Sequence edits in a nanobody designed against arylamine N-acetyltransferase

The target is arylamine N-acetyltransferase from Flavobacteriales bacterium.

Target sequence: MDIRHYLERIGSRGTDQPDLEGLVRLHRSHLMAVPFENLHIRARIPIELDVERLFDKVVRQRRGGFCYELNGLFAELLEHLGYRLARVQGQVYEQRRQRYGPPFDHMALLVDVGEERYLVDVGFGDLFMSPLPLRVDEPLDDGGRTFRIIHDGSGQLVLKRSNGRSDVPVYRFSTDDHPFADFAPMCRHHQTSPHSHFTQRTVVSMALPDGRVTLTQRRTIITRNGSREERSHDETGFREALWAHFGMTVPEAFH

Starting nanobody sequence, numbered sequentially rather than by an antibody scheme: QVQLVESGGGLVQAGGSLRLSCAASGFDIGFYKVWWYRQAPGKEREWVAAIDPGGGSTWYADSVKGRFTISRDNAKNTVYLQMNSLKPEDTAVYYCNVEVYYGPILEASYWGQGTQVTVSA

Here is the predicted structure of the unmutated complex.
Amino acid sequence: MDIRHYLERIGSRGTDQPDLEGLVRLHRSHLMAVPFENLHIRARIPIELDVERLFDKVVRQRRGGFCYELNGLFAELLEHLGYRLARVQGQVYEQRRQRYGPPFDHMALLVDVGEERYLVDVGFGDLFMSPLPLRVDEPLDDGGRTFRIIHDGSGQLVLKRSNGRSDVPVYRFSTDDHPFADFAPMCRHHQTSPHSHFTQRTVVSMALPDGRVTLTQRRTIITRNGSREERSHDETGFREALWAHFGMTVPEAFH
Amino acid sequence: QVQLVESGGGLVQAGGSLRLSCAASGFDIGFYKVWWYRQAPGKEREWVAAIDPGGGSTWYADSVKGRFTISRDNAKNTVYLQMNSLKPEDTAVYYCNVEVYYGPILEASYWGQGTQVTVSA
Repeated sequence: MDIRHYLERIGSRGTDQPDLEGLVRLHRSHLMAVPFENLHIRARIPIELDVERLFDKVVRQRRGGFCYELNGLFAELLEHLGYRLARVQGQVYEQRRQRYGPPFDHMALLVDVGEERYLVDVGFGDLFMSPLPLRVDEPLDDGGRTFRIIHDGSGQLVLKRSNGRSDVPVYRFSTDDHPFADFAPMCRHHQTSPHSHFTQRTVVSMALPDGRVTLTQRRTIITRNGSREERSHDETGFREALWAHFGMTVPEAFH
Repeated sequence: QVQLVESGGGLVQAGGSLRLSCAASGFDIGFYKVWWYRQAPGKEREWVAAIDPGGGSTWYADSVKGRFTISRDNAKNTVYLQMNSLKPEDTAVYYCNVEVYYGPILEASYWGQGTQVTVSA
């Protein structure tokens, strides 16, 4: 894997040692450069969890991906830079259905730095910008947003978002390390099942230094420093917005 | 069942005040960012104000800044829009909106039925 090209793709310098400063910078840079997007799923183009194919898509073609692609590729970058990590499975909390998804519904990373472990996630879409220390029952600040990690009584952990009065689950996860290939069955499920959110709706989303840009099939939404801009569009407008905000074109079979 | 109900609209003279309410049922509005939008006849719907979960940050469109104040009472599961120094151009149907996400995917967008505000010259 061409590490220099990856660093250029995300607009970050490397790190001499696998330290916390480097991890924080790489995590933030990745989130602000590489969009969460499901265009291949919508175009029915197979996604395979092959590092060389993912590198070509995300780095050379300057695309994004969803959780398995983004965290899978980021794990390879971090390992080449000398970080030790585990690939962990997660079960996303579905707020409307008030239940967790199946095992391997999500992929995140636990990265060792010194004597501490950090939850790393560049593949959820809109979550924490900086790695979260794996400190159970402590409030974890991330640029004014508060998270908490708790035990769920089954030996798993739950990532929660706090509003200051109560917490809402985001996903639960285990700390066991899994080979990347273990995520392939659920990655395939999310590409084909009519019950997966990823087959039903188009999304392209990326953090900005002062907000976020999100593109759906019918709307572009930009938030910046407390302002919000919304624009409705048809299919032509979608393609124009995709290029203008992400520098991307739709895949050949996109409908 | 998720429901948003706006109330507090009516007819008021220019320079007057109204307080709109957006009452939620079937979910805890305190976990969601809430927007107020308005739509005048023959015009596109436009956002007016927004408030973060917990009420720590608020945002306003330039056309209403300094005149409108958004607030929330999460114990009552309700968001308010205080409208002062009303102008005829504020005449519109006012809607509250909540968006629910699965990751970065907009899973649902909940709207109330709206409440009419009419400002006479």

Every structure and binding outcome described here comes from computational prediction, and none has been measured.

The first variant, G30Q/Y102K/Y110R, is predicted to bind far worse than the starting design. Before the edits, binder Y102 in the CDR3 loop lies against target V92, E94, H197 and F198 and hydrogen-bonds to target D105. The binder's G30 backbone bonds to target N163, and its Y110 to target R96. The variant cannot be placed reliably on the target. Losing the ring at 102 is a plausible cause, although the three edits cannot be separated. The starting sequence remains the working design.

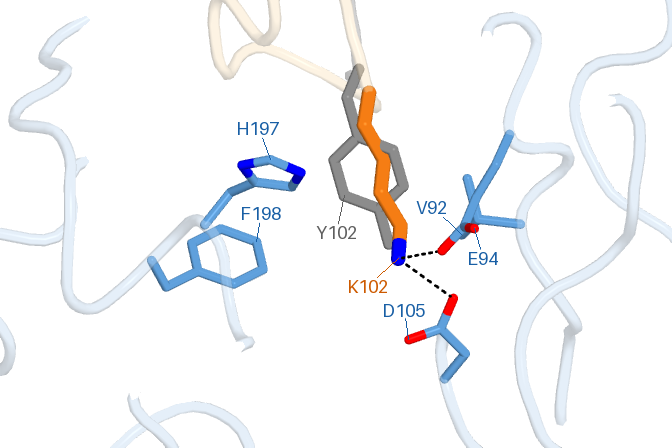
Y102K is shown among target V92, E94, D105, H197 and F198, with the old side chain gray, the new one orange and target residues blue. Dashes in these pictures mark polar contacts in a single prediction; a bond that most other predictions lack is treated as absent in the text.

With Y102W/P104A/L106W, modelled binding moves downward from the working design. The binder shifts, and W102 rests on target R161 and V168 instead of the tyrosine's partners, suggesting that the larger ring fits the original site poorly. Binder A104 keeps proline's contact with target F36 and adds a backbone hydrogen bond to target F124. However, W106 loses the backbone bond to target R201, and neighboring binder I105 parts from target R201 and V203. The edits are dropped.

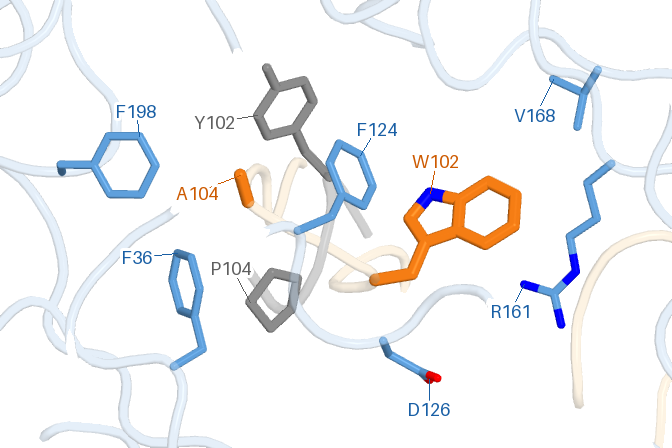
Y102W and P104A are shown near target F36, F124, R161, V168 and F198, with the old binder laid onto the new pose.

Predicted binding strength for D28K/E99L is higher than for the working design. In CDR3, binder E99 forms salt bridges with target R219 and R228, whereas L99 rests against R228. Around it, binder Y37 and N97 gain contacts with that arginine, and binder W35 bonds to the backbone of target G226. Leucine may suit the arginine's hydrocarbon stem while leaving its charged tip to other partners. In CDR1, K28 makes no lasting target contact. Both edits enter the working design.

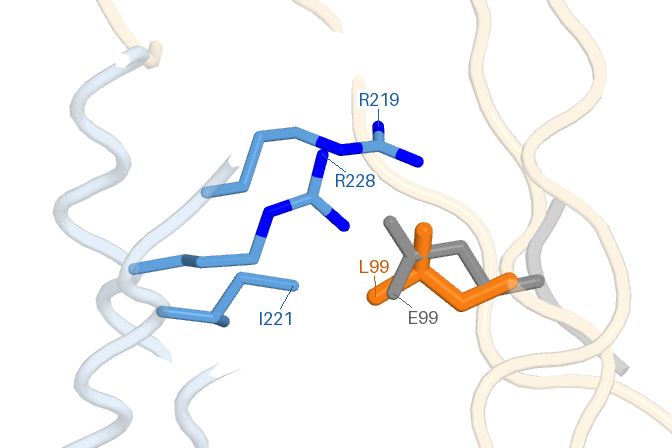
E99L is shown beside target R219, I221 and R228.

P53S/P104A produces essentially unaltered binding in the model. Binder position 53, in CDR2, only grazes target N163 with either residue. A104 again keeps target F36 and exchanges the contact with G125 for a backbone hydrogen bond to F124. Unlike proline, alanine has a backbone NH to donate, and the gain may offset the loss. Proline appears dispensable at 104, but the working design is unchanged.

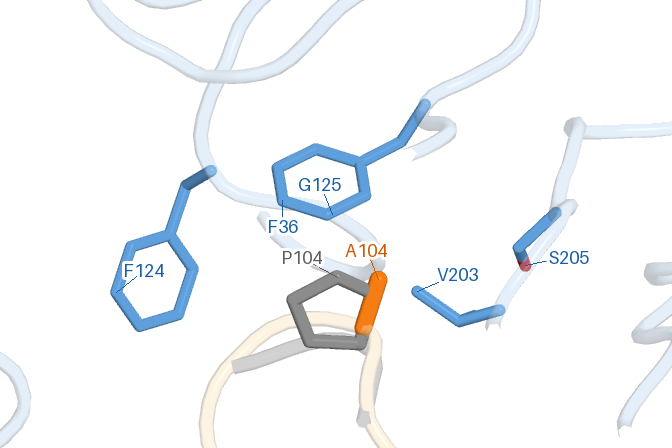
P104A is shown with target F36, F124, G125, V203 and S205.

The P53A/L99E variant is expected to bind less avidly than the working design. Binder position 53 stays marginal. The restored E99 forms a salt bridge with target R219, but binder Y37 loses its hold on target R228 and binder W35 its bond to target G226. Together with the earlier E99L result, this suggests that leucine supports the surrounding contacts better than a complementary charge does, although neither variant changes 99 alone. L99 is retained.

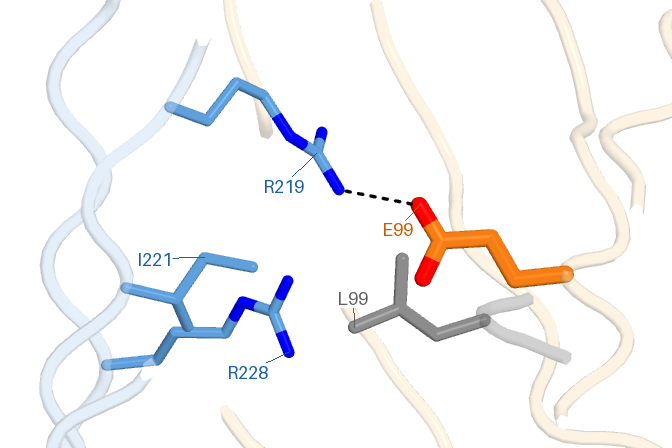
L99E is shown beside target R219, I221 and R228.

For F31G/Y102F/S109L, the computed call is far worse. Glycine removes the binder's CDR1 ring that meets target V168, and phenylalanine removes the hydroxyl that binder Y102 offers target D105. Leucine adds bulk where binder S109 just reaches target R219. No dependable complex emerges to show which change matters most, and none is kept.

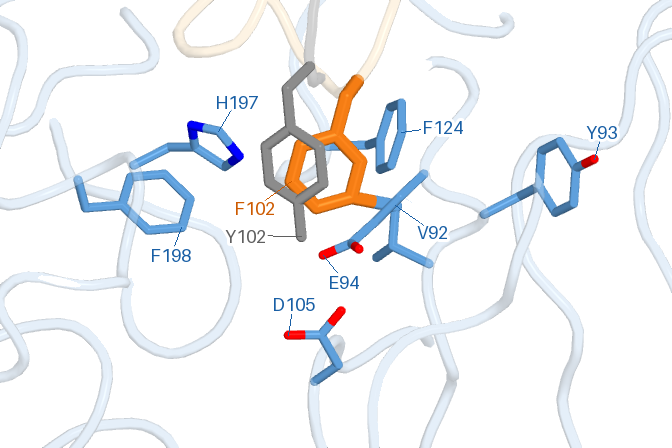
Y102F is shown among target V92, Y93, E94, D105, F124, H197 and F198.

Compared with the working design, F31Y/P104W/L106Y is predicted to be far worse. The original binder residues touch target V168 from position 31, F36 and G125 from 104, and T216 from 106. All three replacements are larger, and two new rings in CDR3 may crowd the loop. The variant's placement is too uncertain to confirm this, and it is set aside.

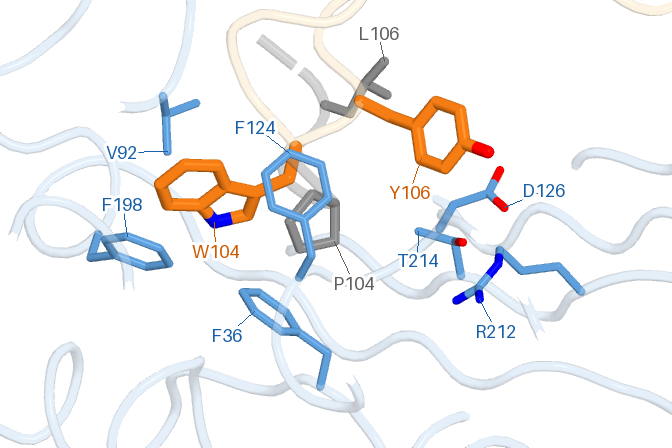
P104W and L106Y are shown with target F36, V92, F124, D126, F198, R212 and T214.

Per the model, binding after Y32D/G54I/Y102R moves sharply downward. Binder R102 still reaches target E94 and H197, but it gives up V92, F198 and D105 and brings its positive charge close to target R96. Lost ring contacts and repulsion may both contribute. Binder I54 gains contact with target N163, while binder D32 remains peripheral. The working design stands.

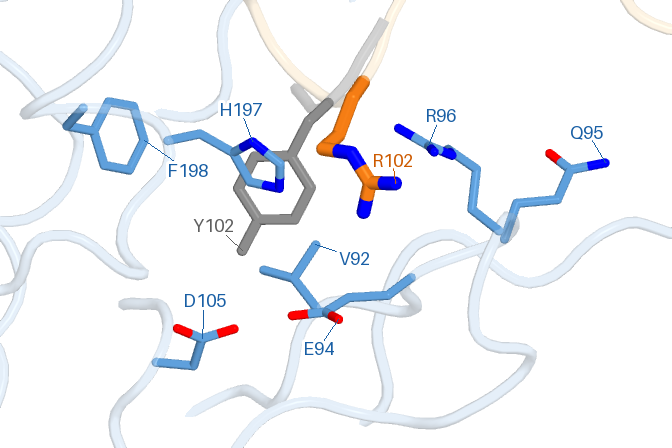
Y102R is shown among target V92, E94, Q95, R96, D105, H197 and F198.

Computed binding strength for G56Y/Y102R/P104S is far lower than for the working design. Here binder R102 forms salt bridges with target E94 and D105, though it again lacks the contact with F198. Binder S104 behaves much like the earlier alanine, Y56 finds no steady partner, and E107 loses its salt bridge to target R96. Favorable charge pairing therefore seems insufficient to replace the tyrosine, although the contacts do not fully explain so large a drop. No edit is carried forward.

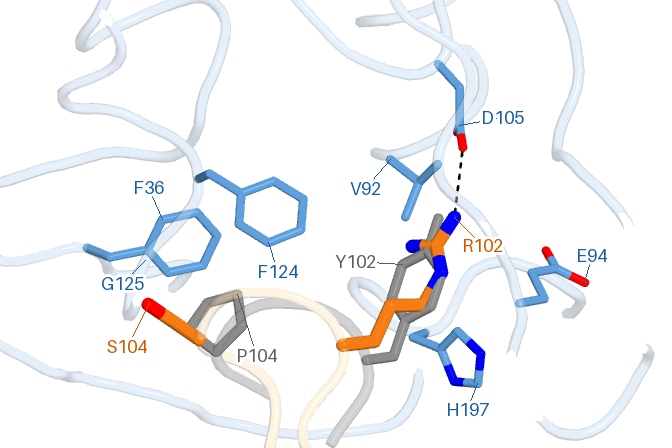
Y102R and P104S are shown with target F36, V92, E94, D105, F124, G125 and H197.

N97H/G103A/L106P produces much weaker predicted binding. In the working design, binder N97 hydrogen-bonds to target R228, G103 brushes target F124, and L106 lies against target T216. Histidine may not reproduce that bond, and alanine and proline both restrict the shapes CDR3 can adopt. These explanations remain tentative because the variant has no well-defined bound position. It is discarded.

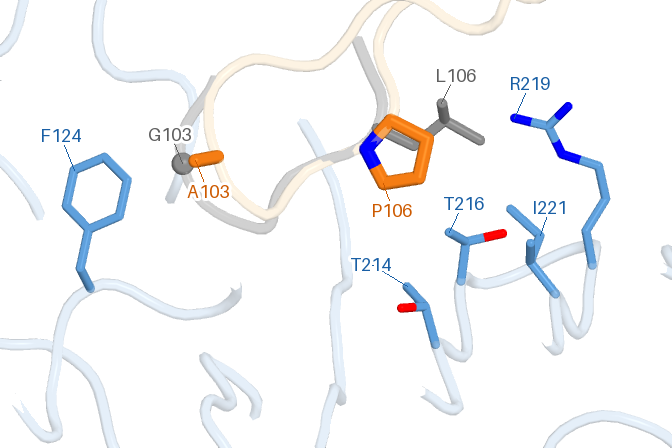
L106P and G103A are shown with target F124, T214, T216, R219 and I221.

The L99M/Y102F/G103L variant is expected to bind far less avidly than the working design. It alters the binder side chain resting on target R228, removes the hydroxyl directed at target D105, and introduces a branched side chain near target F124. No trustworthy arrangement is found, as with the earlier variant containing Y102F. That repetition hints at a role for the hydroxyl, but other edits accompany it both times. The working design is kept.

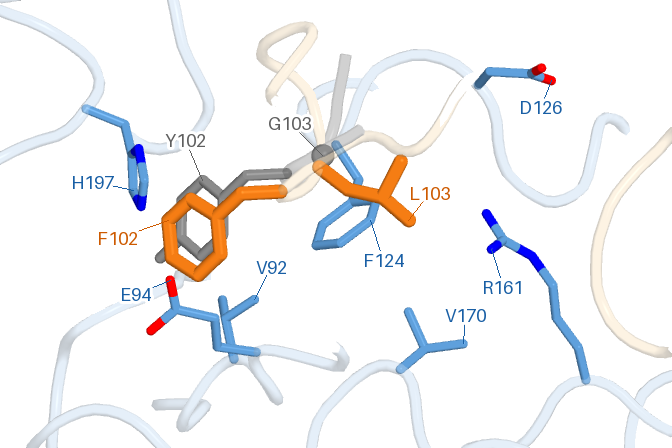
Y102F and G103L are shown with target V92, E94, F124, D126, R161, V170 and H197.

For G54A/Y102P, the prediction is far worse binding. The CDR2 edit adds only a methyl group near target N163. Proline at binder 102 removes both the aromatic ring and the hydroxyl and constrains the backbone, making it the likelier cause. The model cannot settle where this variant sits, and neither edit is adopted.

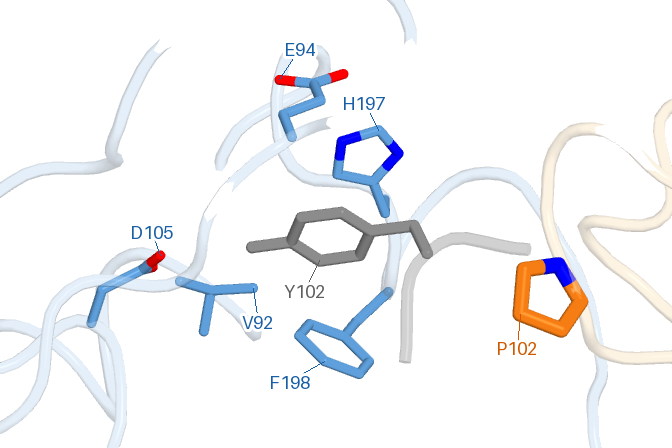
Y102P is shown among target V92, E94, D105, H197 and F198, with the variant laid onto the earlier design's pose.

Against the working design, V100F/P104D/E107D is computed to be far worse. Binder F100 keeps the contact with target R96. Binder D104 gains hydrogen bonds to target D126 and S205 and a salt bridge to R212, while binder D107 pairs with target R96 and R201. Binder W35 loses its bond to target G226, but overall the contacts do not explain the result. One possibility is that removing water from the new charge at 104 costs more than its bonds return. The edits are dropped.

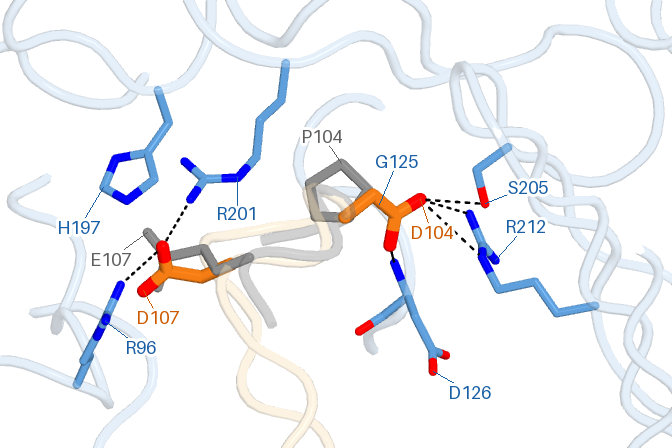
P104D and E107D are shown with target R96, G125, D126, H197, R201, S205 and R212.

With G55L/G103R/P104S, modelled binding moves upward. Where binder G103 only skims target F124, R103 lies along target V92, F124 and F198 and engages target D105 through both a salt bridge and a hydrogen bond to its backbone. Arginine's long stem and charged tip appear well matched to a hydrophobic patch beside an acid. It takes over target D105 and F198 from binder Y102.

Binder S104 keeps target F36 and bonds to the backbone of target D126, while binder L55 gives CDR2 a new contact with target G144. R103 shows the most extensive change, but its contribution is not isolated. All three edits enter the working design.

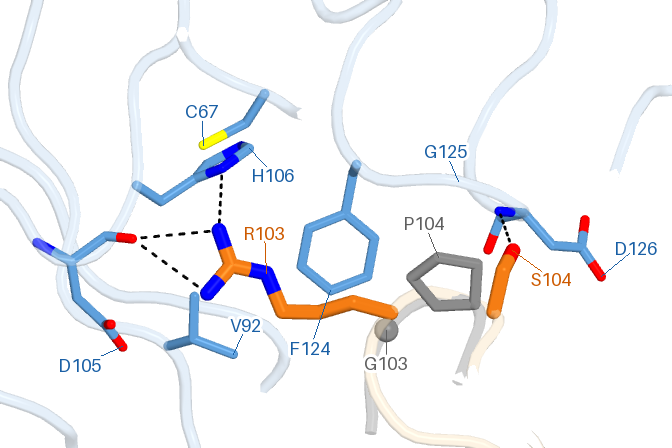
P104S and G103R are shown with target C67, V92, D105, H106, F124, G125 and D126.

Predicted binding strength for K28D is higher than for the working design. Binder K28 makes only glancing contact with target S166 and D167, whereas D28 hydrogen-bonds to target N163, whose amide can donate to a carboxylate. Farther away, binder S104 gains a bond to the backbone of target F124, and the binder's E107 backbone bonds to target R201. This single edit restores the starting residue, which suggests that the earlier gain from D28K/E99L comes from the leucine. The edit is kept.

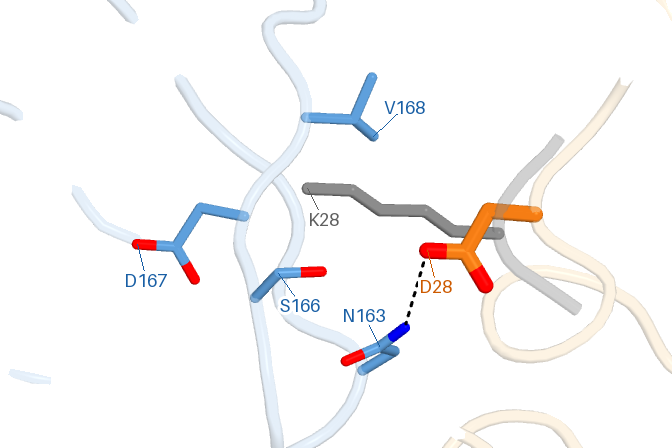
K28D is shown beside target N163, S166, D167 and V168.

The best design overall carries G55L/E99L/G103R/P104S relative to the start. It is predicted to bind far better than the starting design, and its interface is modelled with confidence.

Final sequence: QVQLVESGGGLVQAGGSLRLSCAASGFDIGFYKVWWYRQAPGKEREWVAAIDPGLGSTWYADSVKGRFTISRDNAKNTVYLQMNSLKPEDTAVYYCNVLVYYRSILEASYWGQGTQVTVSA

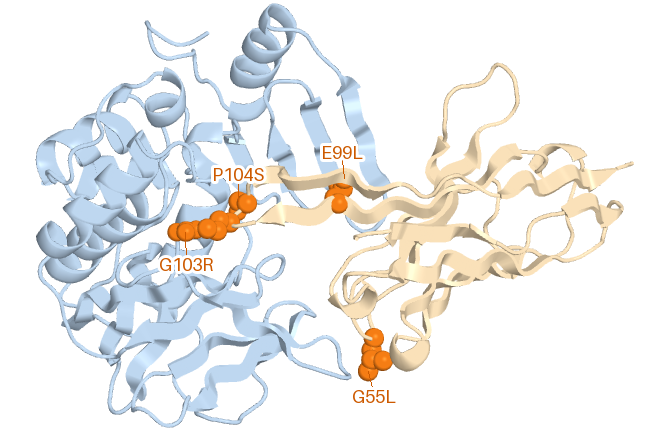
The whole final complex is shown with the target pale blue, the binder pale orange and the side chains that differ from the start as orange spheres.

The predictions favor a binder whose CDR3 carries most of the interface. Binder position 102 favors tyrosine against target V92, E94 and H197, and 103 suits an arginine that crosses target F124 and F198 to reach D105. Position 104 suits a small, uncharged residue that touches target F36 and can bond to the nearby backbone. Binder I105 and L106 supply aliphatic contacts around target F198, V203 and T216, and binder E107 bonds to target H197 and R201.

A second patch centers on target G226 and R228, where the predictions favor leucine over glutamate at binder 99, supported by binder W35, Y37, W47, W59 and N97. In CDR1, they favor aspartate over lysine at 28, facing target N163, with binder F31 covering the adjacent target surface through V168.

The predictions disfavor variants that replace binder Y102, put alanine or leucine at 103, place a large ring or an acid at 104, or put an aromatic residue or proline at 106. Each of these cautions comes from combined edits. Added salt bridges alone are a poor guide at this target, where the favored designs pair polar bonds with close nonpolar contact.